# Side-chain requirements of a nanobody against a bacterial prolyl isomerase

A leucine that follows a histidine and a proline in one loop marks this site on the target, a bacterial peptidyl-prolyl cis-trans isomerase. Two loops of the starting nanobody, CDR1 and CDR2, meet at that leucine. All structures and binding changes described here are computed, and none is measured.

Target sequence: MTQSVQPDSLVTLHYRIALENGQPLISTFEGTPATLQMGAGELLPSLERMLAGLPVGTHQQFTLAPEDAFGPYNPELVEHVKREHMPEEEIEAMTIMEFGAPDGTRYSGLVREINDAFAVVDFNHPLAGKTIRFEVDIIGVV

Starting binder: QVQLVESGGGLVQAEGSLRLSCLVSGDVYIFWQLGWYRQAPGKQREFVARINVDGSTYYADSVRGRFTISKDNSKKTLYLQMGSLQPEDTAVYYCRLVSRGTYWGQGTQVTVSS

Predicted complex (target, then binder):
């Protein structure tokens, strides 16, 4: 009886996430397969949706537009942050920093530019606006 | 649990070269940003080089042109090729990873003799 990925499955698989040009961002194919708990947030929800219903033995590639991957790039998420509001006094351009909201939420931003008054911080996901290749090889489902 | 282990440090003569490696192991995800930092005795840790998820690289002015950062995502390894080494490059070198969180290695000693 062939088993298929269900919403609460524990899935054993090889997977690869790559940029559109083929540059791999992460790959298990060169080593030990991963074990993923469906619904636990270990993969982006849109990537988990691509796994749903796949039978054991499936080897498949997906191309995901930004809206189905890490989201569209949003220029409104680029903000000027006063130097006094930056989380650290010593900062370098092109570093990813963690910020805290008053409600305790933590989020990341890429510091694009720094001057004496402000930093220009990009709060987009690092892969916002990017098309992604997603390759999977479903080995086991329980 | 993510671990970063640096290697390749050692004693080298001025104008010499070394290649540092940083192996990332554990429950790993996408490497949003990887970097090298260094700390000389009695000094604060300082930025050396950074490579972002898109492959773009950035260097401190003191090492630009002498050091080259690179990565191999399939091997989960970050590299620092250091050339034209000078005594002031003597430090413990640390790798830094931004993935699901921010992680640091334990460091590897580089000593450049005159």
């Amino acid at each position: 009886m062939t088993q298929s990925v269900q919403p609460d499955s524990l899935v054993t698989l090889h997977y690869r996430i790559a940029l559109e040009n083929g540059q791999p961002l992460i790959s298990t194919f060169e080593g030990t397969p991963a074990t993923l708990q469906m619904g636990a947030g270990e993969l982006l929800p849109s990537l988990e949706r691509m796994l749903a219903g796949l039978p054991v033995g499936t080897h498949q590639q997906f191309t995901l537009a930004p809206e189905d991957a890490f989201g569209p790039y949003n220029p409104e998420l680029v903000e000027h942050v006063k130097r006094e509001h930056m989380p650290e006094e010593e900062i370098e351009a092109m570093t990813i920093m963690e910020f805290g909201a008053p409600d305790g939420t933590r989020y990341s931003g890429l510091v694009r530019e720094i001057n004496d008054a402000f930093a220009v911080v990009d709060f987009n996901h690092p892969l916002a606006g990017k098309t992604i290749r997603f390759e999977v090889d479903i080995i086991g489902v329980v | 649990q993510v671990q970063l282990v640096e290697s390749g440090g050692g004693l080298v003569q001025a104008e010499g070269s070394l290649r540092l490696s940083c192996l990332v192991s554990g429950d790993v995800y996408i490497f949003w940003q990887l970097g090298w930092y260094r700390q000389a005795p009695g000094k604060q840790r300082e930025f050396v080089a950074r490579i972002n998820v898109d492959g773009s690289t950035y260097y401190a002015d003191s090492v630009r042109g002498r050091f080259t950062i690179s990565k191999d995502n399939s091997k989960k390894t970050l590299y620092l090729q250091m050339g034209s080494l000078q005594p002031e490059d003597t430090a413990v070198y640390y790798c830094r990873l931004v993935s699901r969180g921010t992680y640091w290695g334990q460091g590897t000693q580089v000593t450049v003799s005159s």

Numbering is sequential along each chain and follows no antibody scheme. Each candidate carries one binder mutation and is compared with the current lead, initially the starting design.

## The CDR3 edge and the Leu127 patch

The first candidate has serine in place of Thr102, and its complex with the target is predicted to be far weaker than the current lead's. The CDR3 threonine only grazes target Glu98, and the serine variant has no reliable bound arrangement. So slight a contact does not explain the loss.

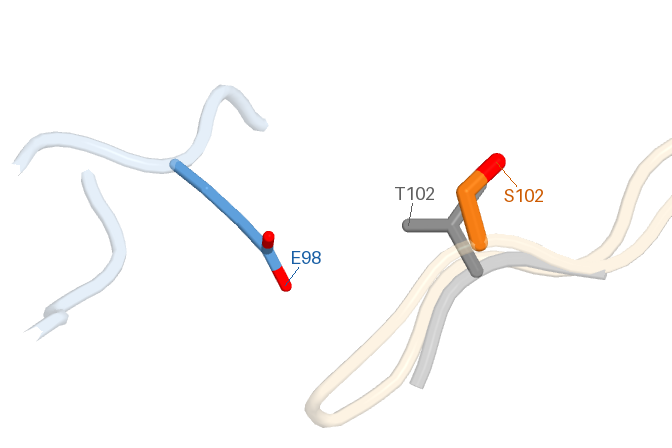
Serine in place of Thr102, overlaid on the earlier pose near target Glu98, with the old side chain gray, the new one orange and target residues blue. The close-ups each come from a single predicted structure, whose polar contacts are dashed; the text follows the consensus of the predictions, so the two can differ.

With arginine in place of Val53, the binder is expected to hold the target much more loosely. The CDR2 valine rests against target Leu127, whereas the variant cannot be placed with confidence. A long, charged side chain probably suits this nonpolar spot poorly.

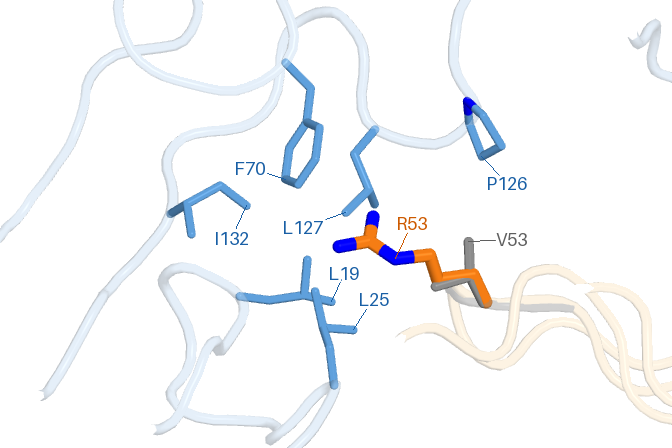
Arginine in place of Val53, overlaid on the earlier pose near target Leu25, Pro126 and Leu127.

Isoleucine in place of Trp32 is predicted to leave the binder less able to bind. The CDR1 tryptophan covers target Phe70, His125, Pro126 and Leu127, and no dependable pose emerges without it. Isoleucine is hydrophobic too, but may lack the flat face this patch needs.

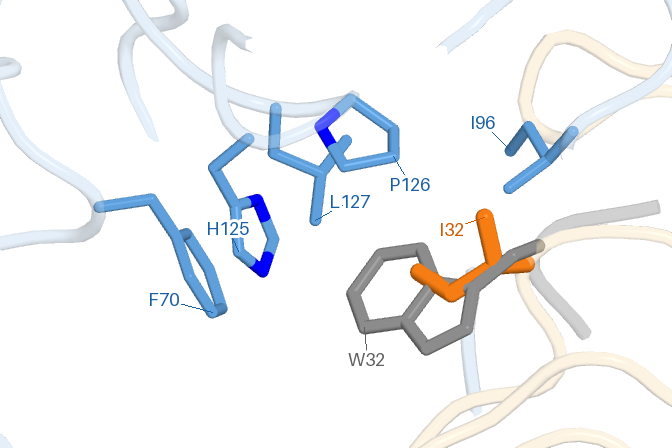
Isoleucine in place of Trp32, with target Phe70, His125, Pro126 and Leu127.

## CDR1 and the neighboring CDR2 turn

Valine in place of Gln33 gives a complex computed to be much weaker than the current lead's. The glutamine hydrogen-bonds to the backbone of target Met94 and Ile96 and lies against Thr95 and Ile96. Valine's side chain cannot form hydrogen bonds, which plausibly explains why the variant finds no convincing pose.

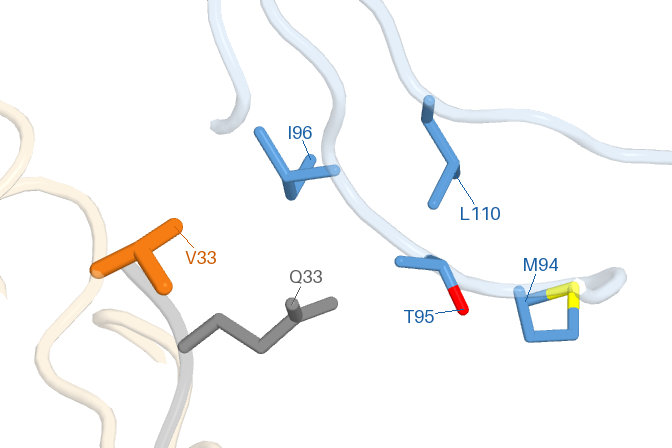
Valine in place of Gln33, with target Met94, Thr95 and Ile96.

Once phenylalanine stands in place of Trp32, the binder is predicted to grip the target more tightly, and this candidate becomes the current lead. The smaller ring gives up target Phe70 but keeps His125, Pro126 and Leu127. Taken with the isoleucine result, this suggests that the patch favors an aromatic face and fits a single ring better than two.

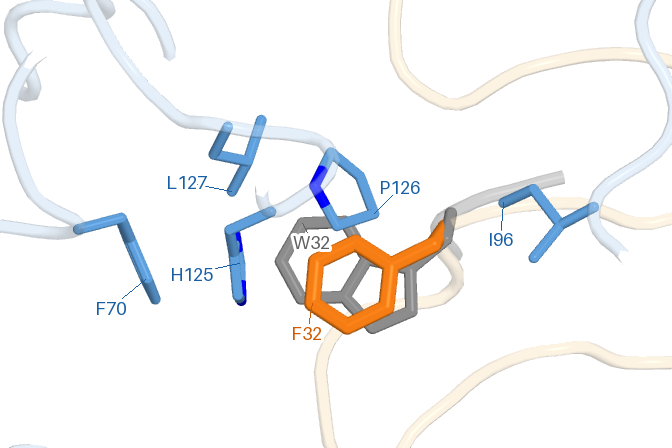
Phenylalanine in place of Trp32, with target Phe70, His125, Pro126 and Leu127.

Tyrosine in place of Asp54 is expected to leave the binder far less able to bind. The CDR2 aspartate only brushes target Leu19 and Gln23, yet the variant has no trustworthy pose. Those contacts offer little explanation, although both added bulk and lost charge could contribute.

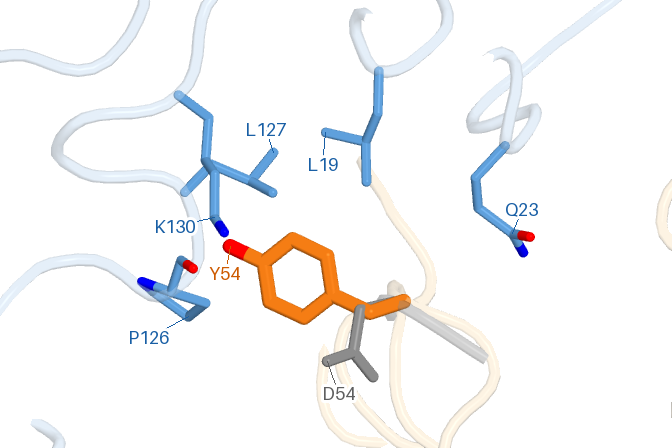
Tyrosine in place of Asp54, overlaid on the earlier pose near target Leu19, Gln23 and Lys130.

The complex with alanine in place of Ile30 is modelled as much weaker. In the current lead, this CDR1 isoleucine nestles against target Leu25, Phe70 and Leu127. A methyl group probably cannot bridge these hydrophobic side chains, and the variant's placement becomes uncertain.

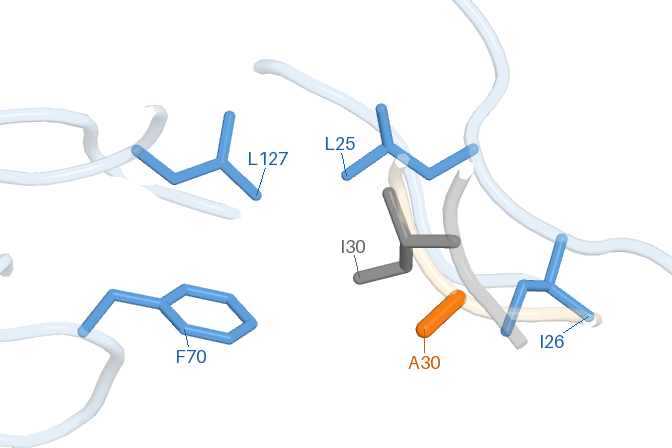
Alanine in place of Ile30, overlaid on the earlier pose near target Leu25, Phe70 and Leu127.

With alanine in place of Gly55, the binder is predicted to bind about as before, and the current lead stands. Both residues merely skim target Gln23, so the methyl group appears tolerated but adds little. Elsewhere, binder Arg100 gains a hydrogen bond to the backbone of target Glu42, without evident benefit.

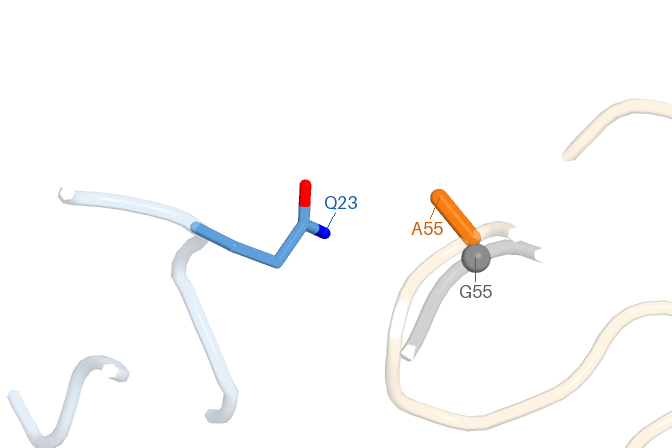
Alanine in place of Gly55, with target Gln23.

Threonine in place of Asp54 is computed to reduce the ability to bind sharply. The aspartate's faint contacts with target Leu19 and Gln23 give way to an unresolved pose. Because threonine is small, bulk alone cannot account for both losses at this position. The missing carboxylate is a possible common cause.

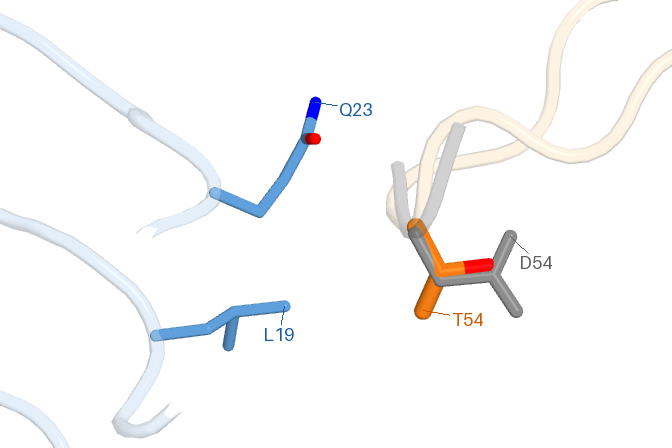
Threonine in place of Asp54, overlaid on the earlier pose near target Leu19 and Gln23.

Proline in place of Tyr29 yields a complex predicted to be far weaker than the current lead's. The tyrosine makes only marginal contact with target Ile26 and Phe70, and the variant does not settle into a credible pose. Proline restricts the backbone and removes an amide hydrogen, so it may distort CDR1 beside binder Ile30.

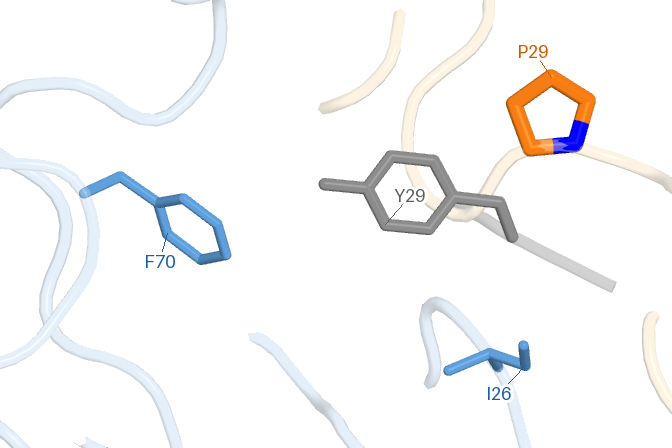
Proline in place of Tyr29, with target Ile26 and Phe70.

## CDR2 and the surface around target Leu25

When tyrosine stands in place of Gly55, the binder is expected to bind more tightly, and this candidate, which retains Phe32, becomes the current lead. Glycine scarcely reaches target Gln23, whereas tyrosine lies against Leu19 and Gln23 and hydrogen-bonds to the backbone of Pro24. Binder Val53 also gains contact with target Pro126, binder Asn73 with target Leu25, and binder Lys76 forms a hydrogen bond to the backbone of target Ser27. The large, polar-tipped ring seems to reach a surface that alanine cannot.

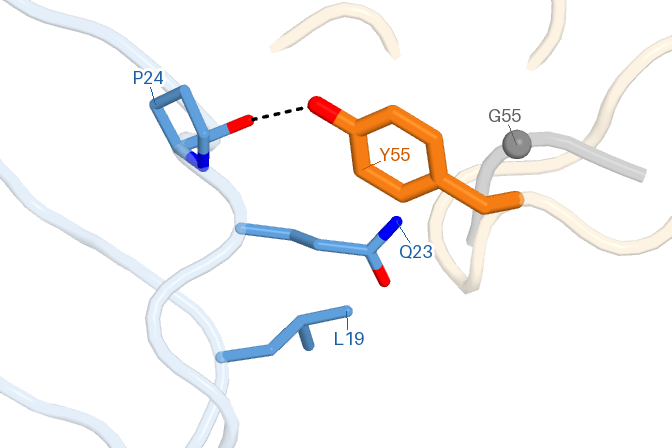
Tyrosine in place of Gly55, with target Leu19, Gln23 and Pro24.

Alanine in place of Val53 is predicted to leave the binder less able to bind. Valine now fits against target Pro126 and Leu127, while alanine only grazes Leu19, Leu25 and Leu127. Binder Arg50 loses its packing against target Glu92, binder Tyr55 its packing against target Leu19, and binder Lys76 its hydrogen bond. Underfilling this spot apparently loosens the wider interface.

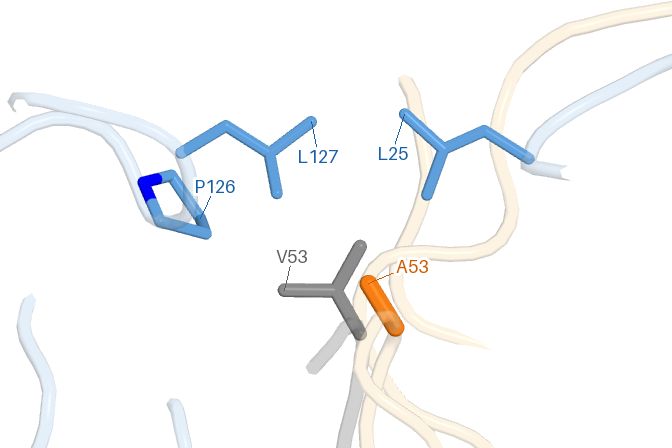
Alanine in place of Val53, with target Leu25, Pro126 and Leu127.

The complex with serine in place of Tyr29 is computed to be about as tight as the current lead's, and the mutation is not retained. Serine keeps a faint contact with target Ile26 but none with Phe70, and binder Lys76 loses its hydrogen bond. The ring thus appears dispensable, which supports a backbone explanation for the proline result.

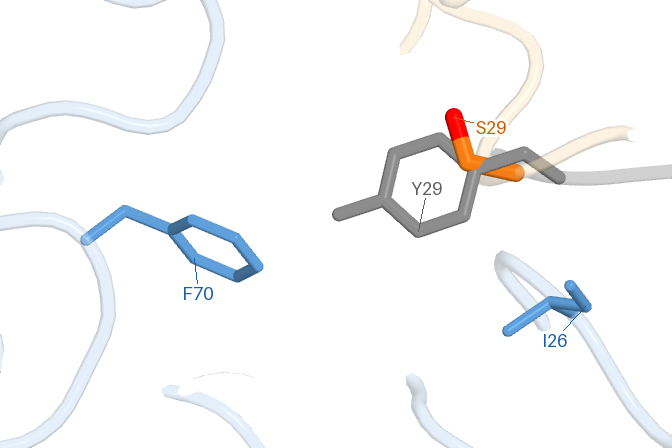
Serine in place of Tyr29, with target Ile26 and Phe70.

With tryptophan in place of Val53, the binder is modelled to bind far more loosely. The ring keeps target Pro126 and Leu127 and adds Ile96 and Leu110. However, binder Ile30 loses its packing against target Ile26 and Leu127, and binder Tyr37 loses its hydrogen bond to target Glu92. The extra bulk probably displaces useful contacts. Together, the arginine, alanine and tryptophan results point to a nonpolar space of roughly valine's size.

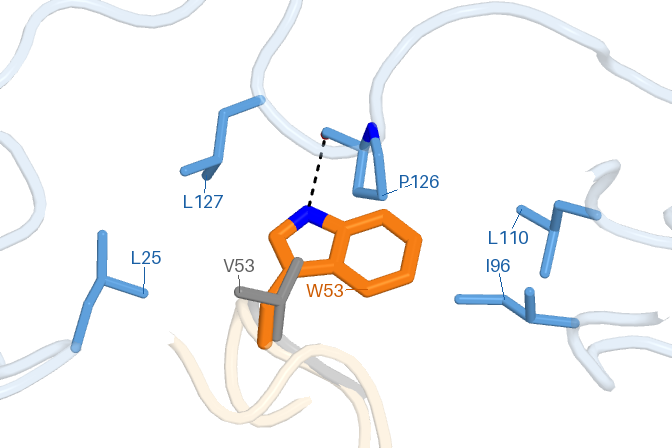
Tryptophan in place of Val53, with target Ile96, Leu110, Pro126 and Leu127.

## The rim of the interface

Leucine in place of Asn52 is expected to leave the binder about as able to bind, and the current lead is unchanged. Either CDR2 side chain makes only glancing contact with target Met94, so added hydrophobicity seems to find little use. Hydrogen bonds from binder Gln33 to the backbone of target Met94 and from binder Arg96 to target Thr95 disappear without a clear penalty.

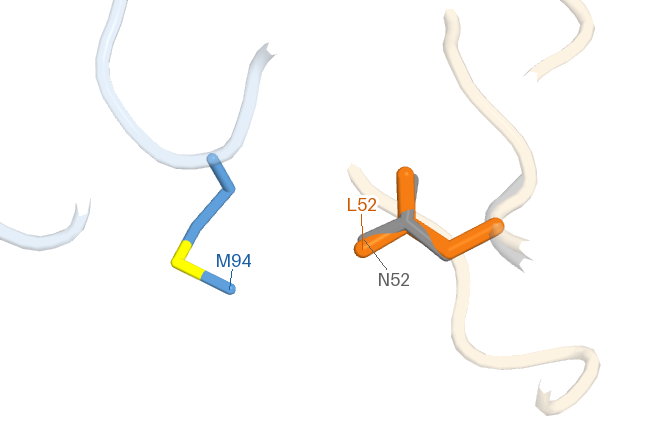
Leucine in place of Asn52, with target Met94.

Isoleucine in place of Gly101 produces a complex predicted to be much weaker. Both residues only brush target Glu98, but the variant loses binder Ile30's packing against target Ile26, binder Tyr37's hydrogen bond to target Glu92, and binder Arg50's packing against that glutamate. CDR3 may need glycine's backbone freedom, with a branched replacement shifting how the whole binder sits.

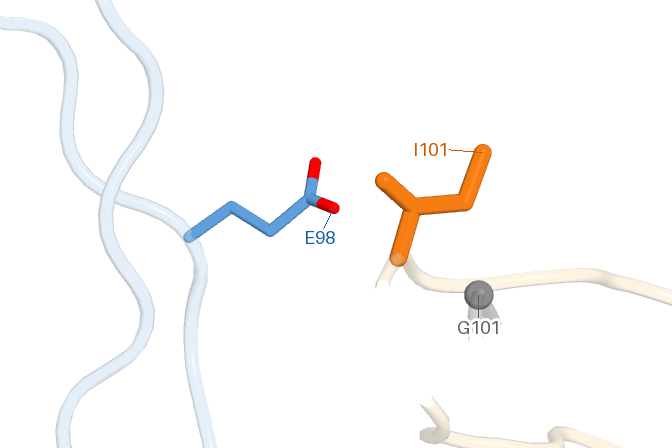
Isoleucine in place of Gly101, with target Glu98.

With threonine in place of Val28, predicted binding stays about the same, and the mutation is not kept. The CDR1 valine hardly reaches target Ile26, and the similarly shaped threonine makes no persistent contact. Binder Lys76 again loses its hydrogen bond to target Ser27, suggesting that this bond contributes little.

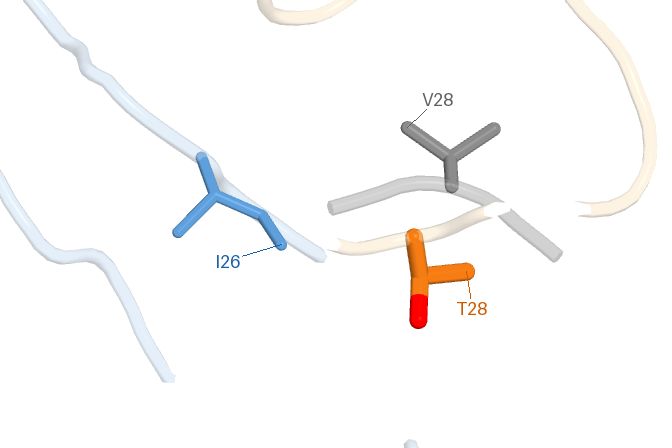
Threonine in place of Val28, with target Ile26.

Glutamate in place of Asp54 is computed to leave the binder about as able to bind, so it is not carried forward. Aspartate here lightly touches target Leu19, Gln23 and Lys130, whereas the longer glutamate lies against Lys130 and forms a salt bridge with it. The cost of shedding water may offset that new pairing. The result fits a preference for an acidic residue, although tyrosine and threonine are compared on an earlier lead.

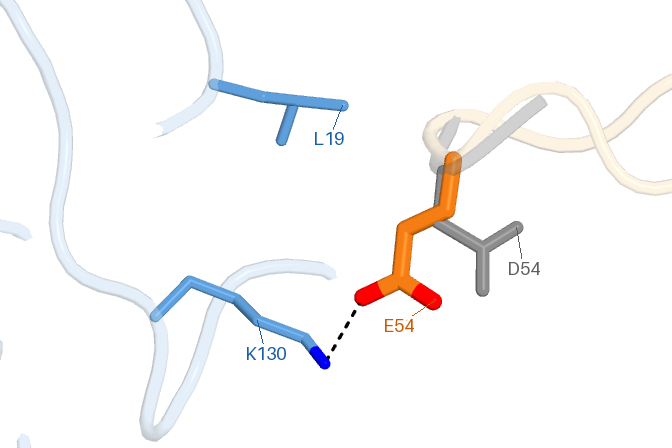
Glutamate in place of Asp54, with target Leu19 and Lys130.

## The resulting interface

The best design combines phenylalanine in place of Trp32 with tyrosine in place of Gly55. Its interface is modelled with confidence, and it is predicted to bind far better than the starting design.

Final binder: QVQLVESGGGLVQAEGSLRLSCLVSGDVYIFFQLGWYRQAPGKQREFVARINVDYSTYYADSVRGRFTISKDNSKKTLYLQMGSLQPEDTAVYYCRLVSRGTYWGQGTQVTVSS

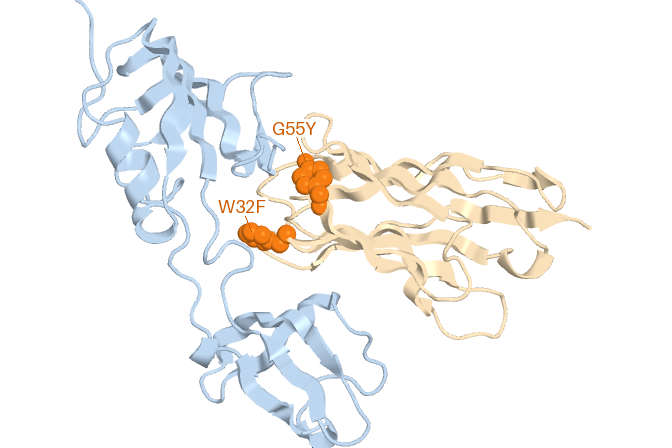
The whole final complex, with the target pale blue, the binder pale orange and the side chains that differ from the start as orange spheres.

The predictions favor closely fitted hydrophobic side chains around target Leu127: isoleucine at binder position 30, a single aromatic ring at 32 and valine at 53. They also favor tyrosine at binder position 55, reaching target Leu19, Gln23 and Pro24, with an acidic residue beside it at 54. Along the target stretch from Met94 to Ile96, they favor the backbone hydrogen bonding of binder Gln33. Binder Tyr37, Phe47 and Arg50 engage target Glu92, and binder Arg96 and Val98 meet target Ile96, though no candidate tests these positions directly.

On the binder, the predictions disfavor shrinking Ile30, removing the ring at 32, replacing Gln33 with valine, and making position 53 smaller, bulkier or charged. Positions 28, 29 and 52 tolerate some change, but light contact does not guarantee freedom: proline at 29, tyrosine or threonine at 54, isoleucine at 101 and serine at 102 all carry large predicted costs.